Mutational analysis of a nanobody designed against a PqqD family chaperone

Target, the HPr-rel-A system PqqD family peptide chaperone from Sedimenticola (possibly a single domain): MNLNGASLKVSHSAWSLATSGEYHWAQWNDSDEIVLYFTGSGDTFLISYFGYLLLDALKGSPKTAEDLDKLLSASDSIPHDLLPIPKEMIDSHLFHFQKLGLIEL

Starting nanobody (VHH): QVQLVESGGGLVQAGGSLRLSCAASGSSIAFYDMGWYRQAPGKQRELVAAIYAADVTSYADSVKGRFTLSRDNAKNTVYLQMNSLKPEDTAVYYCNVAGRNNYWGQGTQVTVSS

Predicted complex (target, then binder):
């Protein structure tokens, strides 16, 4: 990729939790069964453990997919045998959450 | 405490098809990110196909259009339909459940002859 006379605009799109509502979490027993009630839409979602980690990591400040990869890869919450985290795993969850209205750019 | 049993591997000629199954027990797969990984001799294990809790699927570029991942929640099983197989697809295929703990099957051998 090469741009003549123009700077390459690298968009480090940072994701934020949606501001339209609050996140209410429920987890049953000792299982990885995680449910989210989002007040902005009034919807209830089944969230995988990894999906939960991504949403939890977005608390406090916006983060890029690269930021999330670094943060989660350094975390004790990610099993060592999942490393390196597949890029598709992060991107697919982020895209899905955006379509659900749970995160925004 | 999820147990995974892969099946459906074998020897097949190039251009052929195989269907891999991963039967899970101990928990409902509806709550998990699940994937198929493969490892060829001398190579690192690579993600081939994944399905996320909301049925969002993802595929490695090398298998797009040839492999299809599906989930049957009633049977607690995921499938990998492998069409137009190439010798390069030869590997041990592993089913994975990603959660608070990471669970792997023992693997099933797929061998594609030219």
């Amino acid at each position: 990729m090469n741009l003549n006379g123009a700077s390459l605009k690298v968009s480090h799109s940072a994701w934020s939790l949606a501001t339209s509502g609050e996140y209410h979490w429920a987890q049953w027993n000792d299982s990885d069964e995680i449910v989210l009630y989002f007040t902005g839409s009034g919807d209830t979602f089944l969230i995988s453990y990894f999906g939960y980690l991504l949403l939890d990591a977005l608390k406090g400040s916006p983060k890029t997919a690269e930021d999330l990869d670094k943060l989660l890869s350094a975390s004790d919450s990610i099993p060592h045998d999942l490393l390196p985290i597949p890029k598709e795993m992060i991107d697919s969850h982020l895209f899905h959450f955006q379509k659900l209205g749970l995160i925004e750019l | 405490q999820v147990q995974l049993v892969e099946s459906g591997g074998g020897l097949v000629q190039a251009g052929g098809s195989l269907r891999l199954s991963c039967a899970a027990s101990g928990s409902s797969i509806a709550f998990y990110d699940m994937g198929w990984y493969r490892q060829a001799p001398g190579k690192q294990r690579e993600l081939v196909a994944a399905i996320y809790a909301a049925d969002v699927t993802s595929y490695a570029d090398s298998v797009k259009g040839r492999f299809t991942l599906s989930r049957d929640n009633a049977k607690n099983t995921v499938y990998l339909q492998m069409n137009s197989l190439k010798p390069e697809d030869t590997a041990v295929y592993y089913c994975n459940v990603a959660g608070r703990n990471n669970y792997w099957g023992q693997g099933t051998q797929v061998t594609v002859s030219s």

The site spanned target helices (Tyr49, Phe50, Asp81, Leu82, Met89, Ser92, His93, His96), strands (Gln27, Leu46) and loops (Asp32, Glu33, Ser48, Pro79, Pro86). Initially, the nanobody's CDR1 lay near Asp32, Leu46 and Ser48, CDR2 along Met89 to His96, and CDR3 by Asp32 and Asp81. All structures and outcomes were model-based predictions, untested by experiment.

Numbering is sequential along each chain, not by an antibody scheme. Below, residues belong to the nanobody unless assigned to the target. Each variant was compared with the working design, the best obtained up to that point.

1. The predicted effect of Tyr52→His + Gly99→Trp was weaker binding. In CDR2, His52 lost the tyrosine's hydrogen bond to the target Met89 backbone. In CDR3, Trp99 reached target Phe50, Ile78, Leu82 and Met89, but neighbouring Arg100 lost its backbone hydrogen bond to target Asp32. The added nonpolar contact apparently did not compensate.

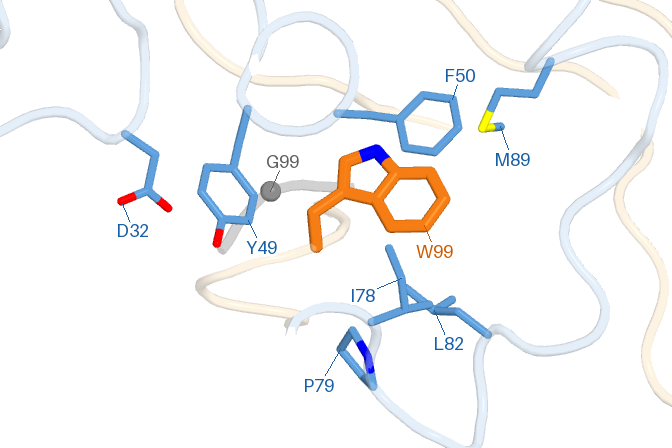
Gly99→Trp near target Phe50, Leu82 and Met89, with the old residue gray, the new orange and the target blue. Here and below, any dashes link polar atoms that lie close in one sampled model; the description keeps to bonds found in a majority of the models.

2. Asp33→Phe + Ala54→His gave a far looser predicted binder, with no reliable pose. Asp33 in CDR1 had hydrogen-bonded to target Ser48 and His93, which phenylalanine cannot do. Histidine may also have crowded target His96, against which Ala54 in CDR2 had rested.

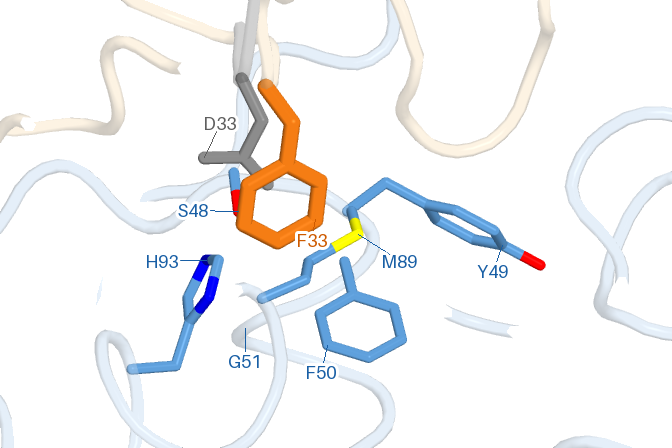
Asp33→Phe laid onto the earlier pose, near target Ser48, Met89 and His93.

3. Arg100→Tyr + Asn102→Phe was predicted to impair binding severely, and its placement was uncertain. Arg100 had formed a salt bridge with target Asp32 and a hydrogen bond to target Gln27, while Asn102 had hydrogen-bonded to target Asp81. Aromatic rings were probably poor partners for these acidic residues.

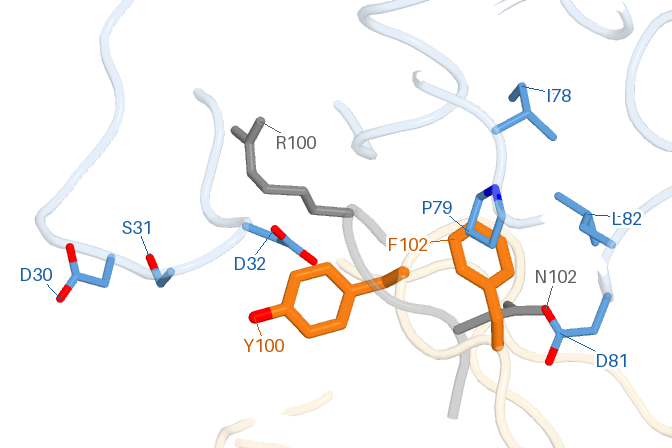
Arg100→Tyr + Asn102→Phe laid onto the earlier pose, near target Asp32 and Asp81.

4. With Phe31→Trp + Ala53→Phe, binding was expected to be neither stronger nor weaker. Trp31 in CDR1 kept its contacts with target Glu33 and Leu46 and added a hydrogen bond to the former. Phe53 in CDR2 spread across target Ile47, Ser48, His93, His96 and Phe97. The contacts did not explain the lack of gain, and the variant was not retained.

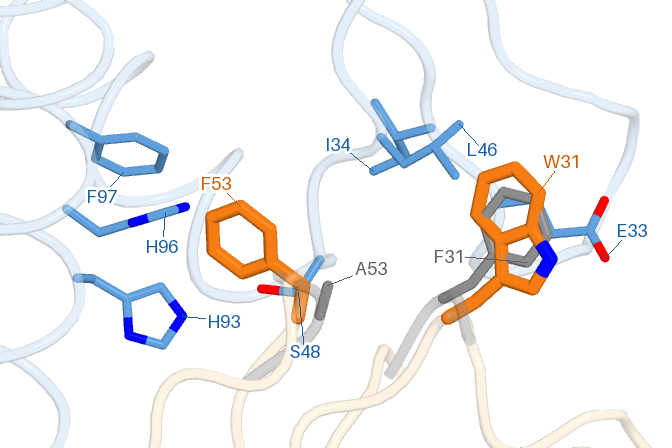
Phe31→Trp + Ala53→Phe with target Glu33, Leu46, His93 and His96.

5. Asp33→Leu + Ala54→Phe yielded a much looser modelled binder that could not be positioned with confidence. Leucine approximates aspartate in shape but cannot hydrogen-bond to target Ser48 or His93. The bulky ring at position 54 may have contributed too.

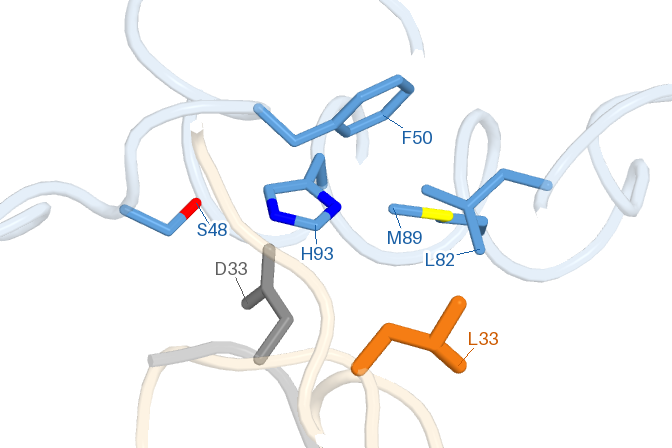
Asp33→Leu near target Ser48, Met89 and His93.

6. Tyr52→Asn + Ser58→Lys sharply impaired predicted binding, leaving no dependable pose. Asparagine was probably too small to replace the ring lying on target Met89, Ser92 and His93. Ser58 in CDR2 had only grazed target Glu88, and any attraction of lysine to that acid was evidently insufficient.

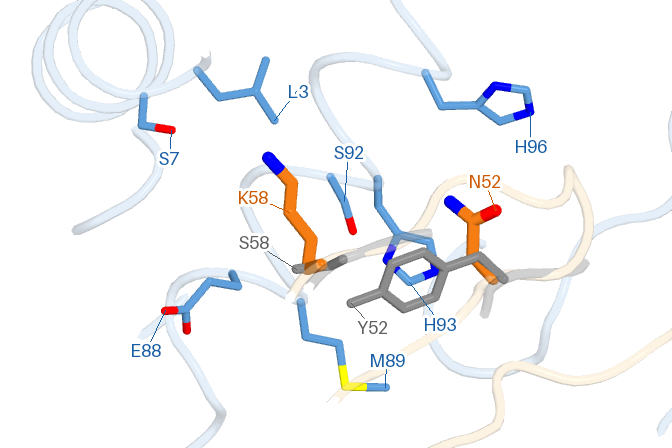
Tyr52→Asn + Ser58→Lys near target Glu88, Met89, Ser92 and His93.

7. The expected consequence of Asp33→Ser + Ala53→Thr was weaker binding. Ser33 still touched target Met89 but lost both hydrogen bonds, presumably being too short. Thr53 met target Ser92, His93 and His96, while Tyr52 left target His93 and the Arg100 salt bridge disappeared.

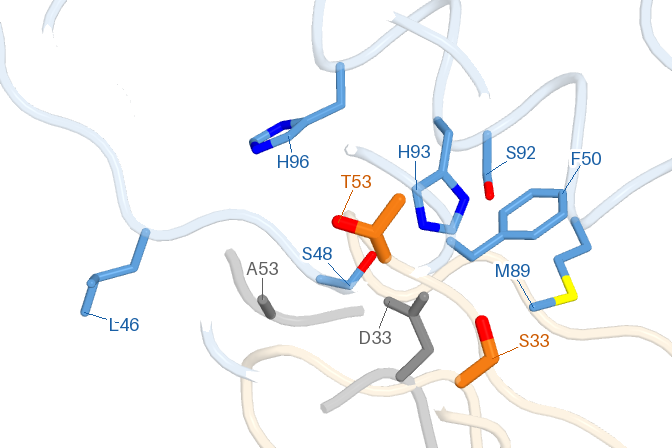
Asp33→Ser + Ala53→Thr with target Ser48, Met89, His93 and His96.

8. Tyr52→Glu + Gly99→Pro produced a far looser computed binder with no credible placement. Glutamate exchanged a ring for a negative charge near target Met89 and Glu88, and proline may have restricted the CDR3 backbone. The two effects could not be separated.

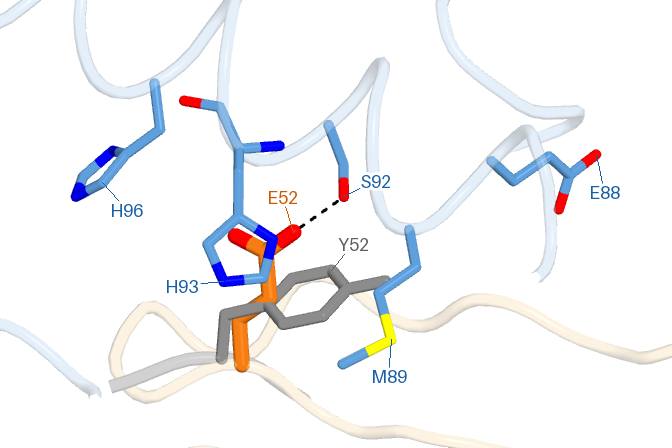
Tyr52→Glu near target Glu88, Met89 and His93.

9. Asp33→Glu + Val56→Ser did not appreciably move predicted binding and was not adopted. Glutamate preserved the hydrogen bonds to target Ser48 and His93, suggesting that a longer carboxylate could serve. Ser56 in CDR2 gave up the valine's contact with target His96 at no evident net cost.

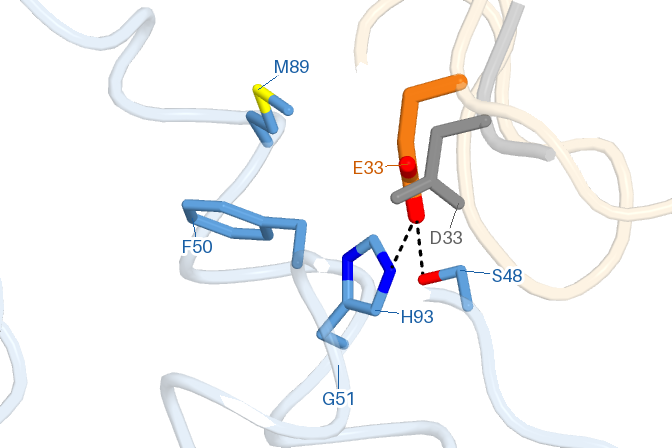
Asp33→Glu with target Ser48, Met89 and His93.

10. Ala53→Leu + Asn102→Trp was predicted to weaken binding. Leu53 reached target His93, His96 and Phe97, and Trp102 lay on target Pro79 and Leu82. However, positions 102 and 104 both lost their hydrogen bonds to target Asp81, and the Arg100 salt bridge broke. These polar losses plausibly outweighed the packing.

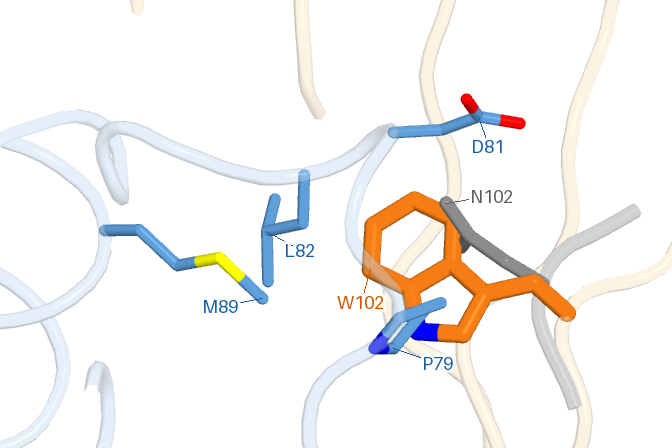
Asn102→Trp with target Pro79, Asp81 and Leu82.

11. Tyr32→Ile + Asp33→Leu was modelled as a far looser binder, without a trustworthy pose. It removed the CDR1 ring resting on target Asp32 and the carboxylate facing target Ser48 and His93. Leu33 had now accompanied a large loss with two different partners, making it the likelier cause.

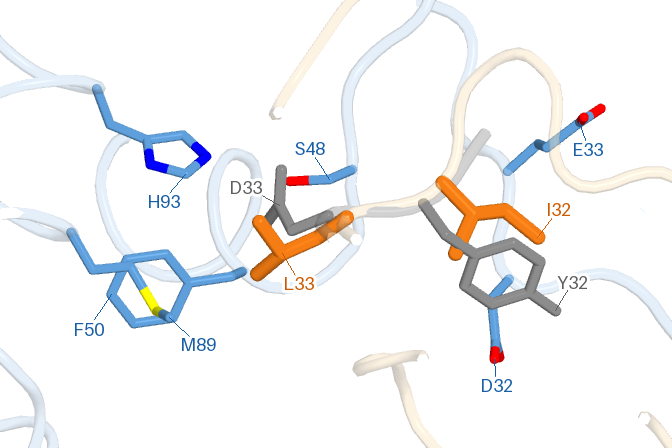
Tyr32→Ile + Asp33→Leu near target Asp32, Ser48 and His93.

12. Tyr32→Arg + Ala53→Lys impaired computed binding. Arg32 formed a salt bridge with target Asp32, and Lys53 hydrogen-bonded to the target Leu46 backbone, while Asn102 lost its packing against target Asp81. The contacts did not readily explain the decline, although exposed charged pairs often gain little over contact with water.

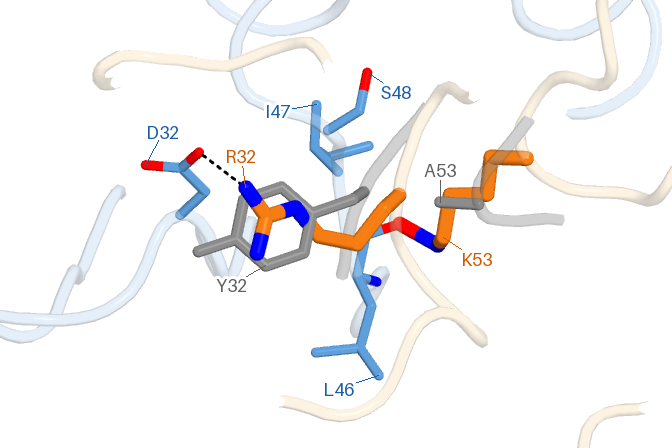
Tyr32→Arg + Ala53→Lys with target Asp32 and Leu46.

13. The computed result of Ser58→Phe + Gly99→Val was weaker binding. Phe58 leaned on target Glu88, whereas Val99 only brushed target Tyr49 and Pro79. As with Trp99, the Arg100 backbone hydrogen bond was lost, suggesting that a side chain at position 99 disturbed the loop.

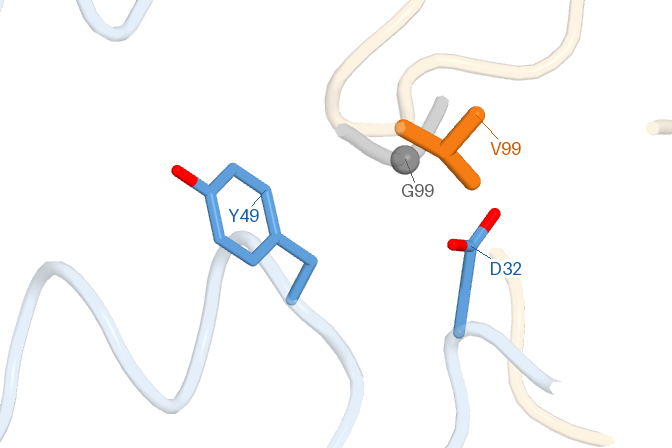
Gly99→Val near target Asp32 and Tyr49.

14. Asp33→Glu + Ser58→Ala was predicted to bind about as tightly as the working design, which was kept. Glutamate again held target Ser48 and His93, and Ala58 touched target Glu88. As in variant 9, Tyr52 lost contact with target Ser92 and His93, perhaps displaced by the longer acid.

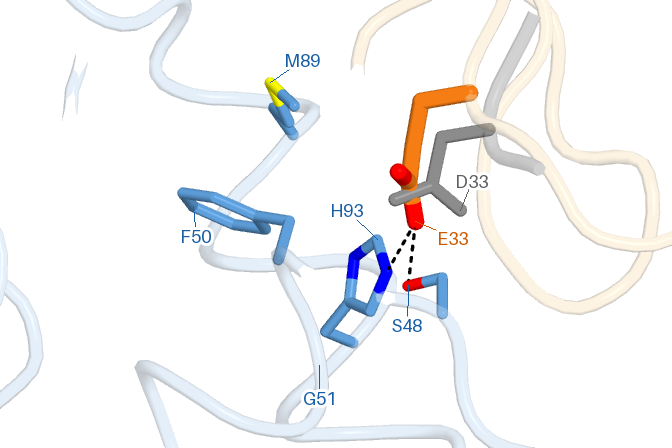
Asp33→Glu beside target Ser48, Phe50 and His93.

15. Ala54→Asn + Gly99→Tyr reduced predicted binding. Asn54 stayed against target His96, and Tyr99 occupied the same nonpolar patch as Trp99. The nanobody shifted, and Arg100 again lost its backbone hydrogen bond. Reaching the patch from position 99 appeared to cost existing contacts.

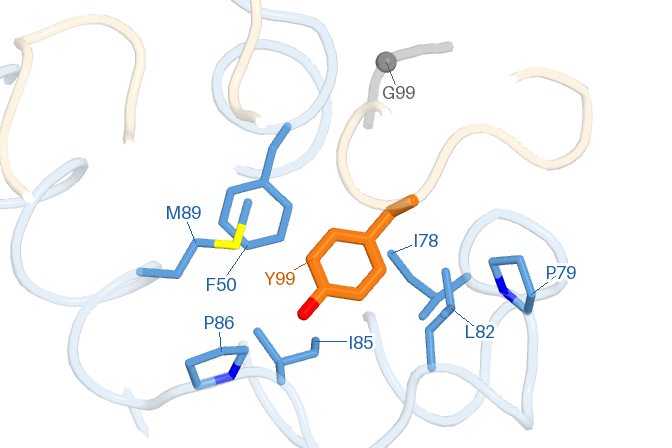
Gly99→Tyr with the old binder laid onto the new pose, near target Phe50, Leu82 and Met89.

16. The predicted effect of Tyr52→His + Ala53→Pro was stronger binding. His52 traded the bond to the target Met89 backbone for one to target Ser92 and lay against target His93 and His96. Pro53 packed against target Leu46 and Ser48, which alanine had scarcely reached, and may have stiffened CDR2. Asn102 and Trp104 also gained contact with target Leu82. Both mutations entered the working design.

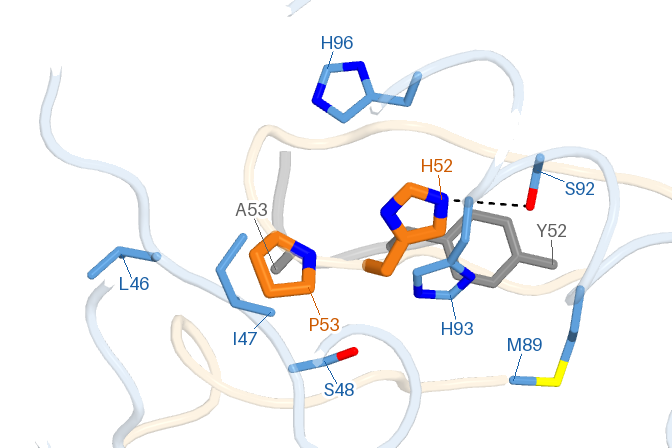
Tyr52→His + Ala53→Pro with target Leu46, Ser48, Ser92 and His93.

17. Tyr32→Lys + His52→Tyr gave a binder modelled as about equal to the new working design and was not retained. Lys32 left target Asp32, while Tyr52 lay on target Glu88, Met89 and Ser92, and Pro53 moved toward target His93 and His96. Either ring therefore seemed acceptable at position 52, hinting that proline underlay the preceding gain, although it was never tested alone.

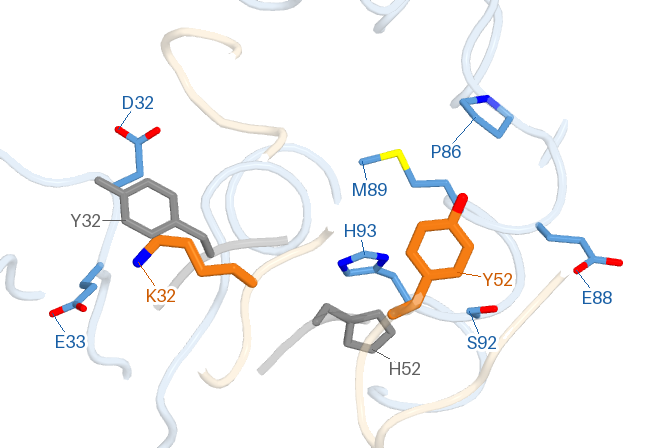
Tyr32→Lys + His52→Tyr near target Asp32, Glu33, Met89 and Ser92.

18. Phe31→Met + Gly99→Ser was predicted to impair binding. Met31 kept the contacts with target Glu33 and Leu46. Ser99 hydrogen-bonded to target Asp32, but Arg100 no longer packed against that residue, and Pro53 left target Leu46. Even a small side chain at position 99 may have unsettled Arg100.

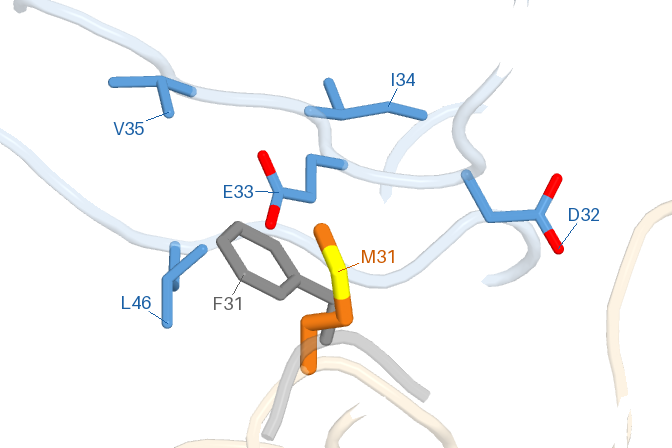
Phe31→Met with target Glu33, Val35 and Leu46.

19. With Ala54→Glu + Ala98→Leu, binding was expected to strengthen. Ala54 had by then only grazed target His96, whereas Glu54 hydrogen-bonded to the target Leu46 backbone. Leu98 in CDR3 covered target Phe50, Pro79 and Leu82, where alanine had hardly made contact, plausibly filling the nonpolar patch while sparing Gly99. Tyr32 also gained a hydrogen bond to target Asp32. Both mutations were retained, their separate contributions unresolved.

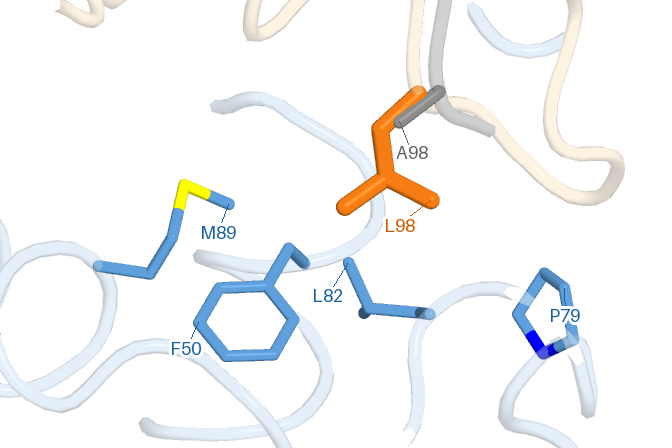
Ala98→Leu with target Phe50, Pro79, Leu82 and Met89.

The best design carried Tyr52→His + Ala53→Pro + Ala54→Glu + Ala98→Leu. It was predicted to bind far better than the starting nanobody, with moderate confidence in the interface.

Final sequence: QVQLVESGGGLVQAGGSLRLSCAASGSSIAFYDMGWYRQAPGKQRELVAAIHPEDVTSYADSVKGRFTLSRDNAKNTVYLQMNSLKPEDTAVYYCNVLGRNNYWGQGTQVTVSS

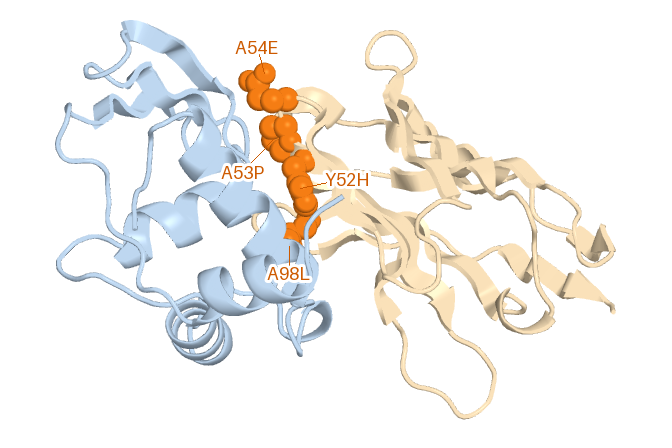
The final complex, with the target pale blue, the nanobody pale orange and the changed side chains as orange spheres.

Overall, the predictions favored a carboxylate, Asp or Glu, at position 33 for target Ser48 and His93, Arg100 for target Asp32, and hydrogen-bond donors at 102 and 104 for target Asp81. Along the target helix bearing Met89 and His93, they favored a ring, His or Tyr, at 52. Pro53 and Glu54 appeared to suit the surface around target Leu46, and Leu98 the nonpolar patch at target Phe50, Pro79 and Leu82.

Although mutations were always paired, the predictions argued against removing the acid at 33 or the ring at 52, placing aromatics at 100 or 102, and replacing Gly99. Added bulk was unfavorable where it came at the expense of the polar contacts with target Asp32 and Asp81.